Student: The target is an Rrf2 family transcriptional regulator from Acidobacteriota: MQLTRAADYAVRVMLHLASVPVGGRVTLTEFANFGDAPEAFLSKVLQALTRAGLTLSHRGVSGGYTLAKPAESITLLDVVEALEGPLQLNVCIGPEGFCGRSDWCSVHLVWQEAQDALTAVLRAHTIAALAARTPATGPICGVPKWS

The starting minibinder is: MEEEIRRLLEEVFAMDADDEDELERLIMRVYRMEFRVWDELDAAENGEYPSYMSQEEYIAVARAHLRELDRIAEILERFLRRVRRRKARQ

The predicted pose of the binder on its target:
């Protein structure tokens, strides 16, 4: 399983927002400059985060984005799921019951256990704690090259 | 992607426009589709595109898909705002 580019950028956007002073706003252009990514792409990432209740979009000439709630209350799982939807290690553990063998398959139970372990790890780490590990004066943690 | 957009439109046309949860699910699906098109655009700019199309042709098709998906998202978001406004009055 591999996180999408969008989810990776979302995590980095959230870490940056957690690192600015409380009430500080970051503009779309500022995000694009840090990530060296198209503004239209980052706009969609931020729209997804806003829809998930993780960021607020502020209108006007001094507009930008802020966290919608304290960084201490935002988990890495929250950010990943805002972009990916609910995580599914295998098609058979989806809410739709995608594989007809889910009620008698011994491997299905193993995938469910692994899924639970993965989400538990991601839920245990907050954006606040992760941002606090970033050096205050160092460069922003690198994002995947856009191209 | 064209077939996925067609199926998406069929769901949008058939859905209950007052179903807030379904609207949120569909909007998220549209966003995920857009992120995939962005990945296709980046890959095409780096020389990865179908052999039966020119690079420029493939990029133009991908950009058209982004515009179409943006329009669908805007429509769904308007429906969602309408539903939420109605609930706030109750």
């Amino acid at each position: 399983m591999q996180l999408t580019r969008a989810a990776d950028y979302a995590v980095r956007v959230m870490l940056h927002l957690a690192s600015v002073p409380v009430g500080g706003r970051v503009t779309l252009t500022e995000f694009a400059n840090f990530g060296d990514a198209p503004e239209a792409f980052l706009s969609k990432v931020l729209q997804a985060l806003t829809r998930a209740g993780l960021t607020l979009s502020h209108r006007g000439v001094s507009g930008g984005y802020t966290l919608a709630k304290p960084a201490e209350s935002i988990t890495l799982l929250d950010v990943v799921e805002a972009l990916e939807g609910p995580l599914q290690l295998n098609v058979c553990i989806g809410p739709e019951g995608f594989c007809g063998r889910s009620d008698w398959c011994s491997v299905h139970l193993v995938w469910q256990e692994a899924q639970d372990a993965l989400t538990a790890v991601l839920r245990a780490h907050t954006i606040a704690a992760l941002a606090a590990r970033t050096p205050a004066t160092g460069p922003i943690c690198g994002v995947p090259k856009w191209s | 992607m064209e077939e996925e957009i067609r199926r998406l439109l069929e769901e949008v046309f058939a859905m209950d426009a007052d179903d807030e949860d379904e609207l949120e699910r569909l909007i998220m699906r549209v966003y995920r589709m857009e992120f995939r098109v962005w990945d296709e655009l980046d890959a095409a700019e780096n020389g990865e595109y179908p052999s039966y199309m020119s690079q420029e042709e493939y990029i133009a098709v991908a950009r058209a898909h982004l515009r179409e998906l943006d329009r669908i998202a805007e429509i769904l978001e308007r429906f969602l705002r309408r539903v939420r406004r109605r609930k706030a009055r109750q």

Tutor: Every structure and outcome here is a computed prediction, not a laboratory measurement.

Student: The first trial is W to Y at position 38, in the binder's second helix, where W38 rests against the target's P38, A40, F41 and W146. What's the predicted effect on binding?

Tutor: Neutral. Y38 keeps the target's A40 and F41 but loses P38 and W146, so a smaller aromatic ring seems adequate here. The starting design remains the template for the next trial.

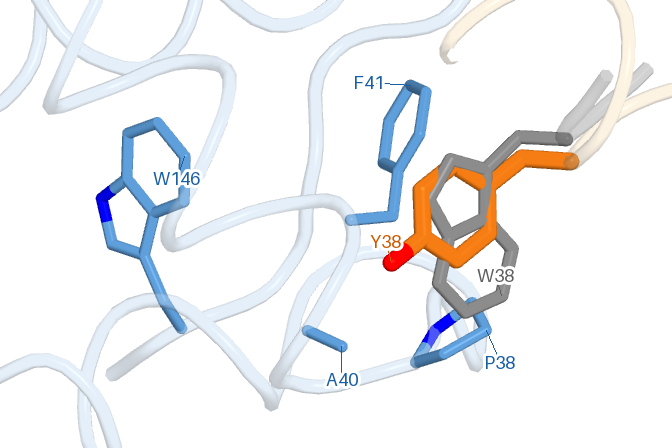
W to Y at position 38 beside P38, A40, F41 and W146, with the old side chain gray, the new one orange and target residues blue. Dashes in these pictures mark polar contacts in a single prediction; some don't hold up in repeat predictions, and the text doesn't count them.

Student: Next is E to D at position 24, in the same helix. E24 only grazes the target's R51. Is binding lost?

Tutor: No, it's predicted to be preserved. D24 forms a salt bridge with R51, but exposed charge pairs often add little. The template stays.

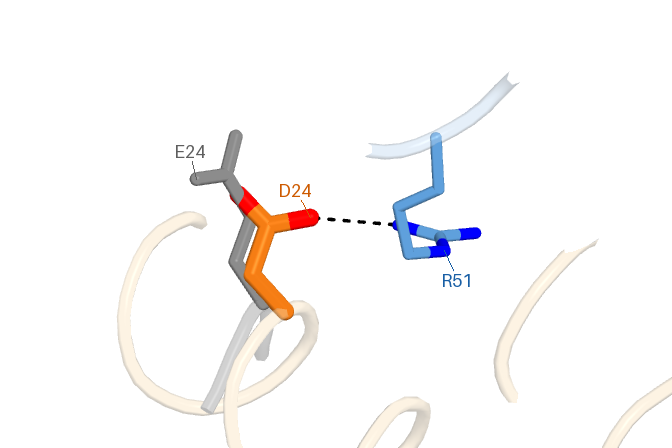
E to D at position 24, near target R51.

Student: This trial combines R to L at position 32, F to G at 35, W to R at 38 and L to I at 80. On the target, R32 touches E84, F35 sits among A6, F41, K44, V45 and L83, and W38 covers the patch around F41. L80, in the binder's third helix, brushes R51. Would I regret ordering it?

Tutor: Probably; predicted binding gets far worse, with no reliable placement on the target. Removing two aromatic side chains plausibly strips the hydrophobic center, though no substitution can be blamed alone.

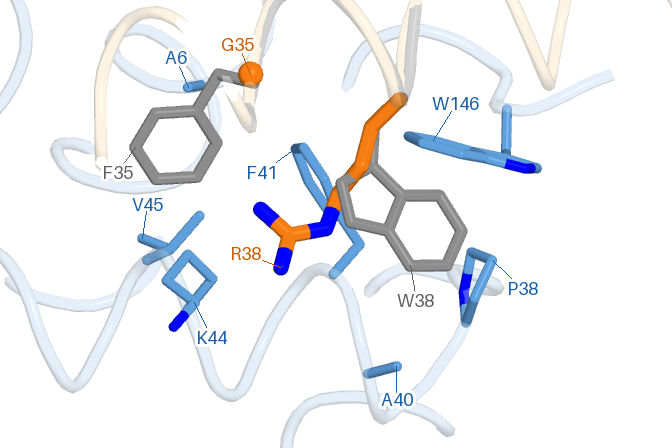
F to G at 35 and W to R at 38, overlaid on the earlier pose near target A6, F41, V45 and W146.

Student: What about E to M at position 24, F to M at 35, D to L at 39 and L to I at 80? D39 pairs with the target's R5, E24 and L80 skim its R51, and F35 fills the hydrophobic site. Does this weaken the interaction?

Tutor: Yes, the predicted interaction weakens greatly, and the binder's position becomes uncertain. Flexible methionine may replace a rigid ring poorly, and leucine cannot form a salt bridge, but these effects aren't separated.

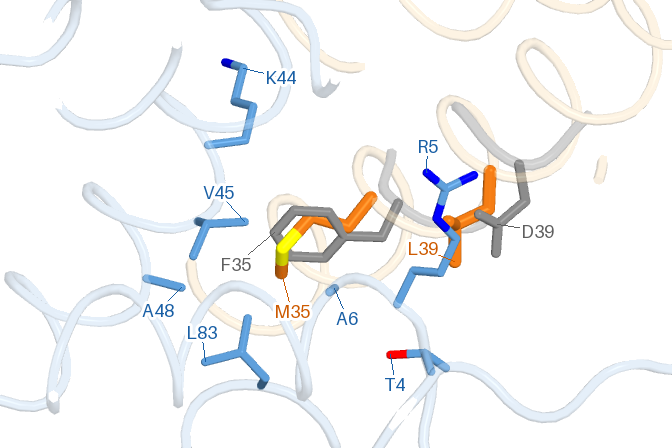
F to M at 35 and D to L at 39, near target R5, A6, V45 and L83.

Student: Now Y to K at position 31, in the second helix. Y31 lies against the target's K44, Q47, A48 and R51. Does binding survive intact?

Tutor: No, it's expected to weaken drastically, with no dependable docking arrangement. Lysine probably sacrifices packing while putting a positive charge between the target's K44 and R51.

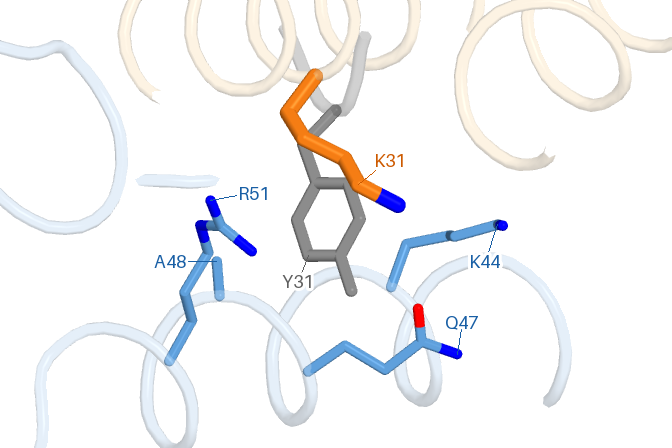
Y to K at position 31, beside target K44, Q47, A48 and R51.

Student: Take E to A at position 24, R to V at 32, F to Y at 35 and L to V at 80. The old residues meet the target at R51, E84, the site around V45 and R51 again. Up, down or flat?

Tutor: Down, steeply, in the prediction, and no clear complex emerges. Tyrosine's hydroxyl may be unwelcome in a greasy site, but the other substitutions could also be responsible.

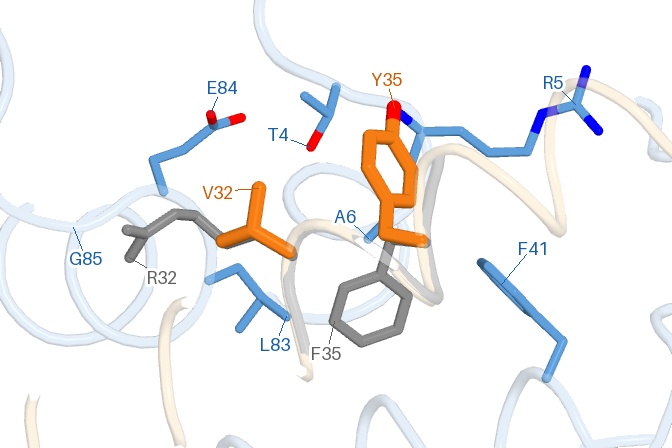
F to Y at 35 and R to V at 32, overlaid on the earlier pose near target A6, F41, L83 and E84.

Student: What's the effect of Y to F at position 31, where the ring spans the target's K44, Q47, A48 and R51?

Tutor: Neutral, as modelled. F31 touches the same residues, suggesting that nonpolar packing matters more than the hydroxyl. We still have the starting template.

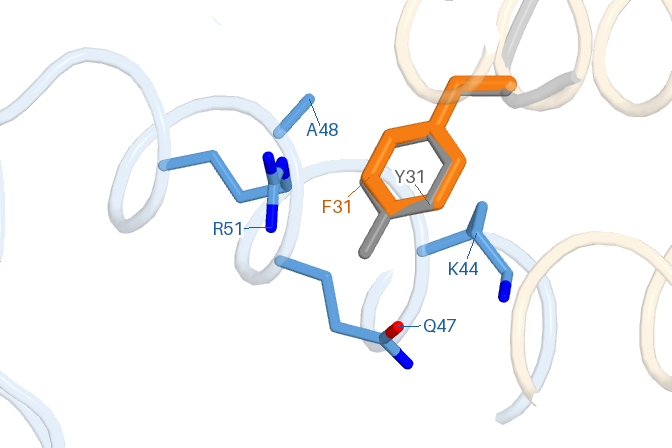
Y to F at position 31, beside target K44, Q47, A48 and R51.

Student: Next is D to W at position 42, farther along the second helix. D42 touches the target's R5 and W146 and makes a salt bridge with R5. Is binding lost?

Tutor: No, a gain is predicted, and this becomes the template. W42 lies against both residues, as suits a broad ring. The binder's D39 also loses its bridge to R5, and F35 leaves the target's F41. However, binder E24 now pairs with target R51, and binder M28 reaches target A48 and R51, so the benefit may come from resettling the whole helix.

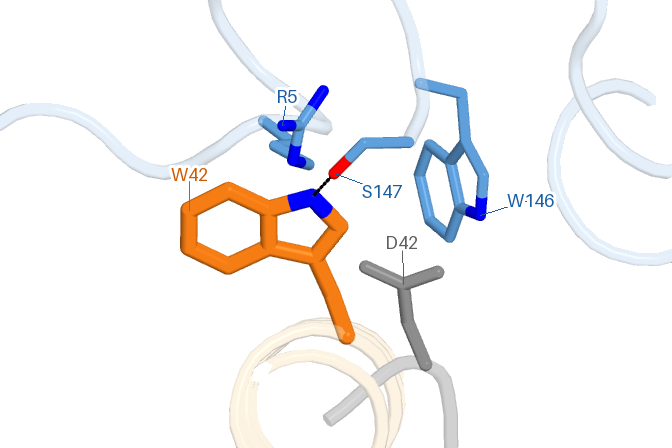
D to W at position 42, near target R5, W146 and S147.

Student: Then W to S at position 42 replaces that ring against the target's R5 and W146. Would I regret ordering it?

Tutor: Not really; predicted binding is about unchanged. S42 hydrogen-bonds to R5 and the backbone of W146, and still packs against W146. Bulk appears unnecessary, and shedding aspartate's charge may be what helped. The template keeps W42.

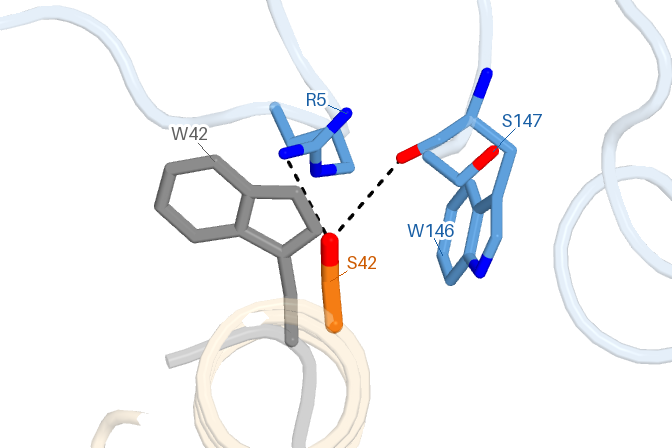
W to S at position 42, near target R5, W146 and S147.

Student: Does L to M at position 80, which hardly reaches the target's R51, weaken the interaction?

Tutor: No, the modelled interaction is essentially unaffected. M80 is just as peripheral, which probably explains the tolerance. It isn't carried forward.

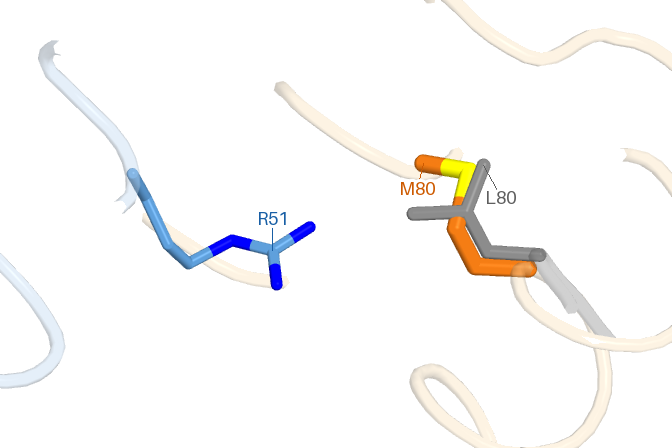
L to M at position 80, near target R51.

Student: Now W to F at position 38, over the target's P38, A40, F41 and W146. Does binding survive intact?

Tutor: No, it's predicted to weaken. F38 touches the target's A40, F41 and K44 but misses P38 and W146, and the contacts gained by binder E24 and M28 disappear. Tyrosine missed the same residues harmlessly on the earlier template, so ring size alone doesn't explain this.

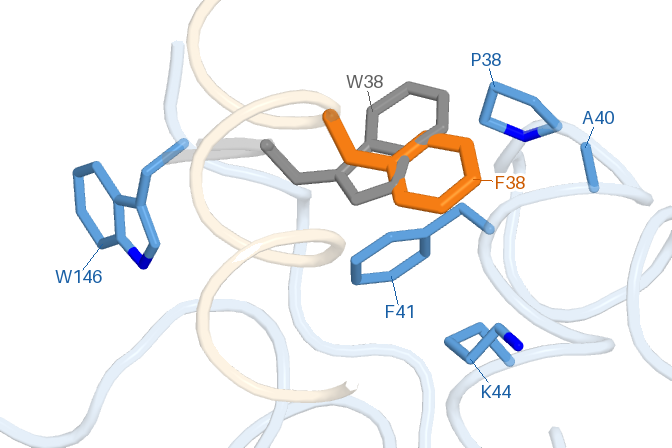
W to F at position 38, near target P38, A40, F41, K44 and W146.

Student: Consider I to L at position 27, Y to D at 31, D to I at 39 and L to F at 80. On the target, I27 packs against R51, L80 grazes it, and D39 now touches T4. Y31 keeps its packing and now hydrogen-bonds to Q47. Up, down or flat?

Tutor: Far down, by prediction, with no trustworthy bound arrangement. A short, charged residue at 31 is a likely contributor, though it isn't isolated.

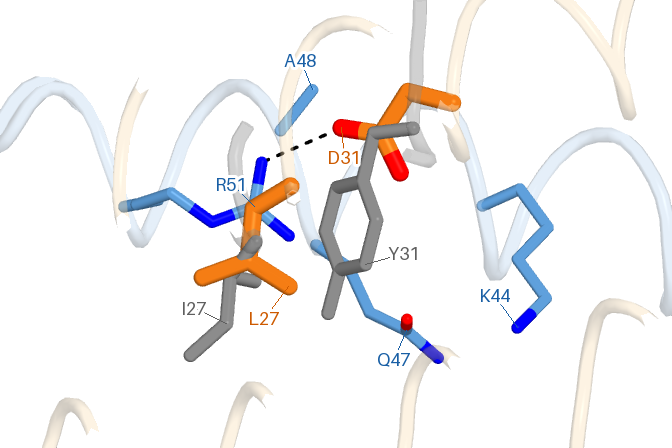
Y to D at 31 and I to L at 27, near target K44, Q47, A48 and R51.

Student: This trial has M to I at position 28, R to Y at 32, W to E at 42 and N to T at 46. On the target, M28 meets A48 and R51, R32 meets E84, and W42 meets R5 and W146. N46 has no lasting contact. What's the effect?

Tutor: Strongly negative in the prediction, leaving the docking unresolved. Restoring an acid at 42 or losing the positive charge near the target's E84 might contribute, but I can't tell which.

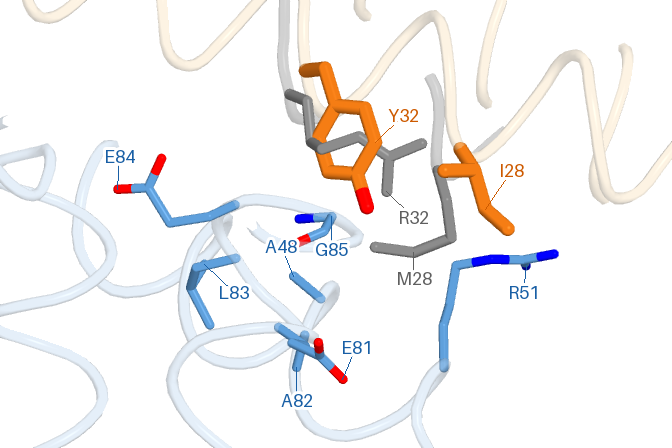
R to Y at 32 and M to I at 28, near target A48, R51 and E84.

Student: Try Y to E at position 31, whose ring lies between the target's K44 and R51 and bonds to Q47. Is binding lost?

Tutor: Yes, predicted binding declines. E31 forms a salt bridge with the target's R51 and touches A48, but gives up K44 and Q47. Binder E24 and M28 lose their contacts too. Even a complementary charge seems a poor replacement for nonpolar packing.

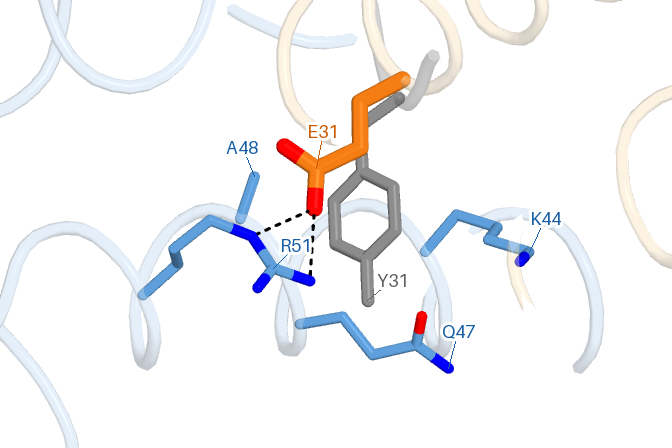
Y to E at position 31, beside target K44, Q47, A48 and R51.

Student: What about E to R at position 45, late in the second helix? E45 scarcely touches the target's W146. Would I regret ordering it?

Tutor: No, it's expected to improve binding, and it joins the template. R45 packs against W146 and hydrogen-bonds to its backbone, while binder W42 gains the target's Y9, F41 and P144 backbone. Arginine's reach probably helps secure the target's tail.

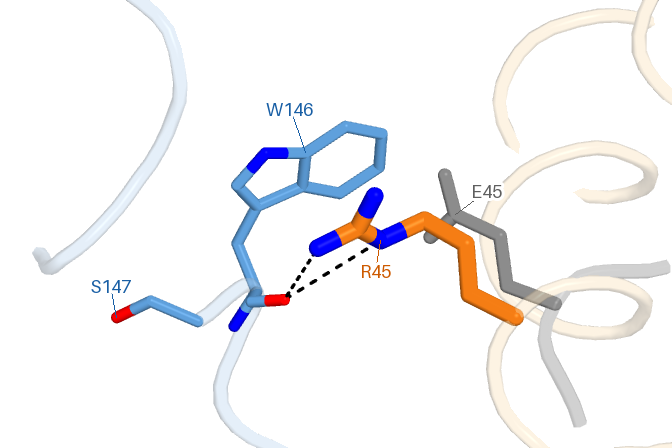
E to R at position 45, near target W146 and S147.

Student: Now L to Y at position 26, Y to L at 31, N to H at 46 and E to K at 77. L26 and N46 have no stable target contacts. Y31 covers the target's K44, Q47, A48 and R51, and E77, in the third helix, brushes its Q47 and R51. Does this weaken the interaction?

Tutor: No, the predicted interaction tightens, making this the template. L31 packs against the target's K44, Q47 and A48, so a nonaromatic hydrophobe seems acceptable. K77 hydrogen-bonds to target Q47 despite like charges nearby at K44 and R51. H46 skims target W146, and Y26 makes no steady contact. Binder R32 gains a bond to the target's A82 backbone, while W42 loses its recent additions. No single substitution can take the credit.

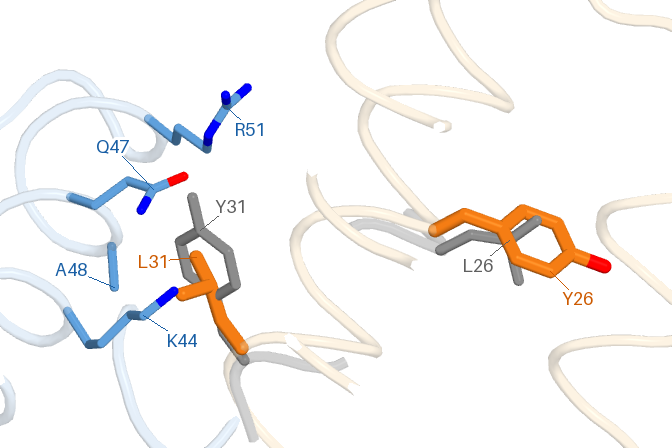
Y to L at 31 and L to Y at 26, with target K44, Q47, A48 and R51.

Student: Which design is best overall?

Tutor: That one, with a confidently modelled interface and far better predicted binding than the start. It carries Y26, L31, W42, R45, H46 and K77: MEEEIRRLLEEVFAMDADDEDELERYIMRVLRMEFRVWDELWAARHGEYPSYMSQEEYIAVARAHLRELDRIAEILKRFLRRVRRRKARQ

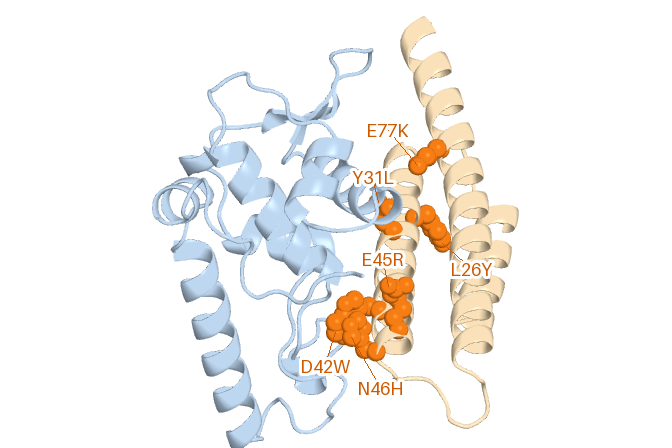
The final complex, with the target pale blue, the binder pale orange and changed side chains as orange spheres.

Student: So what does this target want from a binder?

Tutor: The predictions favor a helix with a hydrophobic center. Position 31 suits Y, F or, in combination, L against the target's K44, Q47 and A48. Binder F35 sits among target A6, V45 and L83, and every variant replacing it fares much worse, though always with other substitutions. W is the safest choice at 38, over target A40, F41 and W146.

Near the target's R5 and W146, the predictions favor uncharged W or S at 42. They also favor R at 45, although its contact isn't evident in the final model. Around the center, binder I27 and M28 pack against target R51, E24 pairs with it, E34 and D70 pair with target K44, and R32 meets target A82 and E84.

They argue against either charge at 31, F at 38 alongside W42, and trading nonpolar packing for a salt bridge.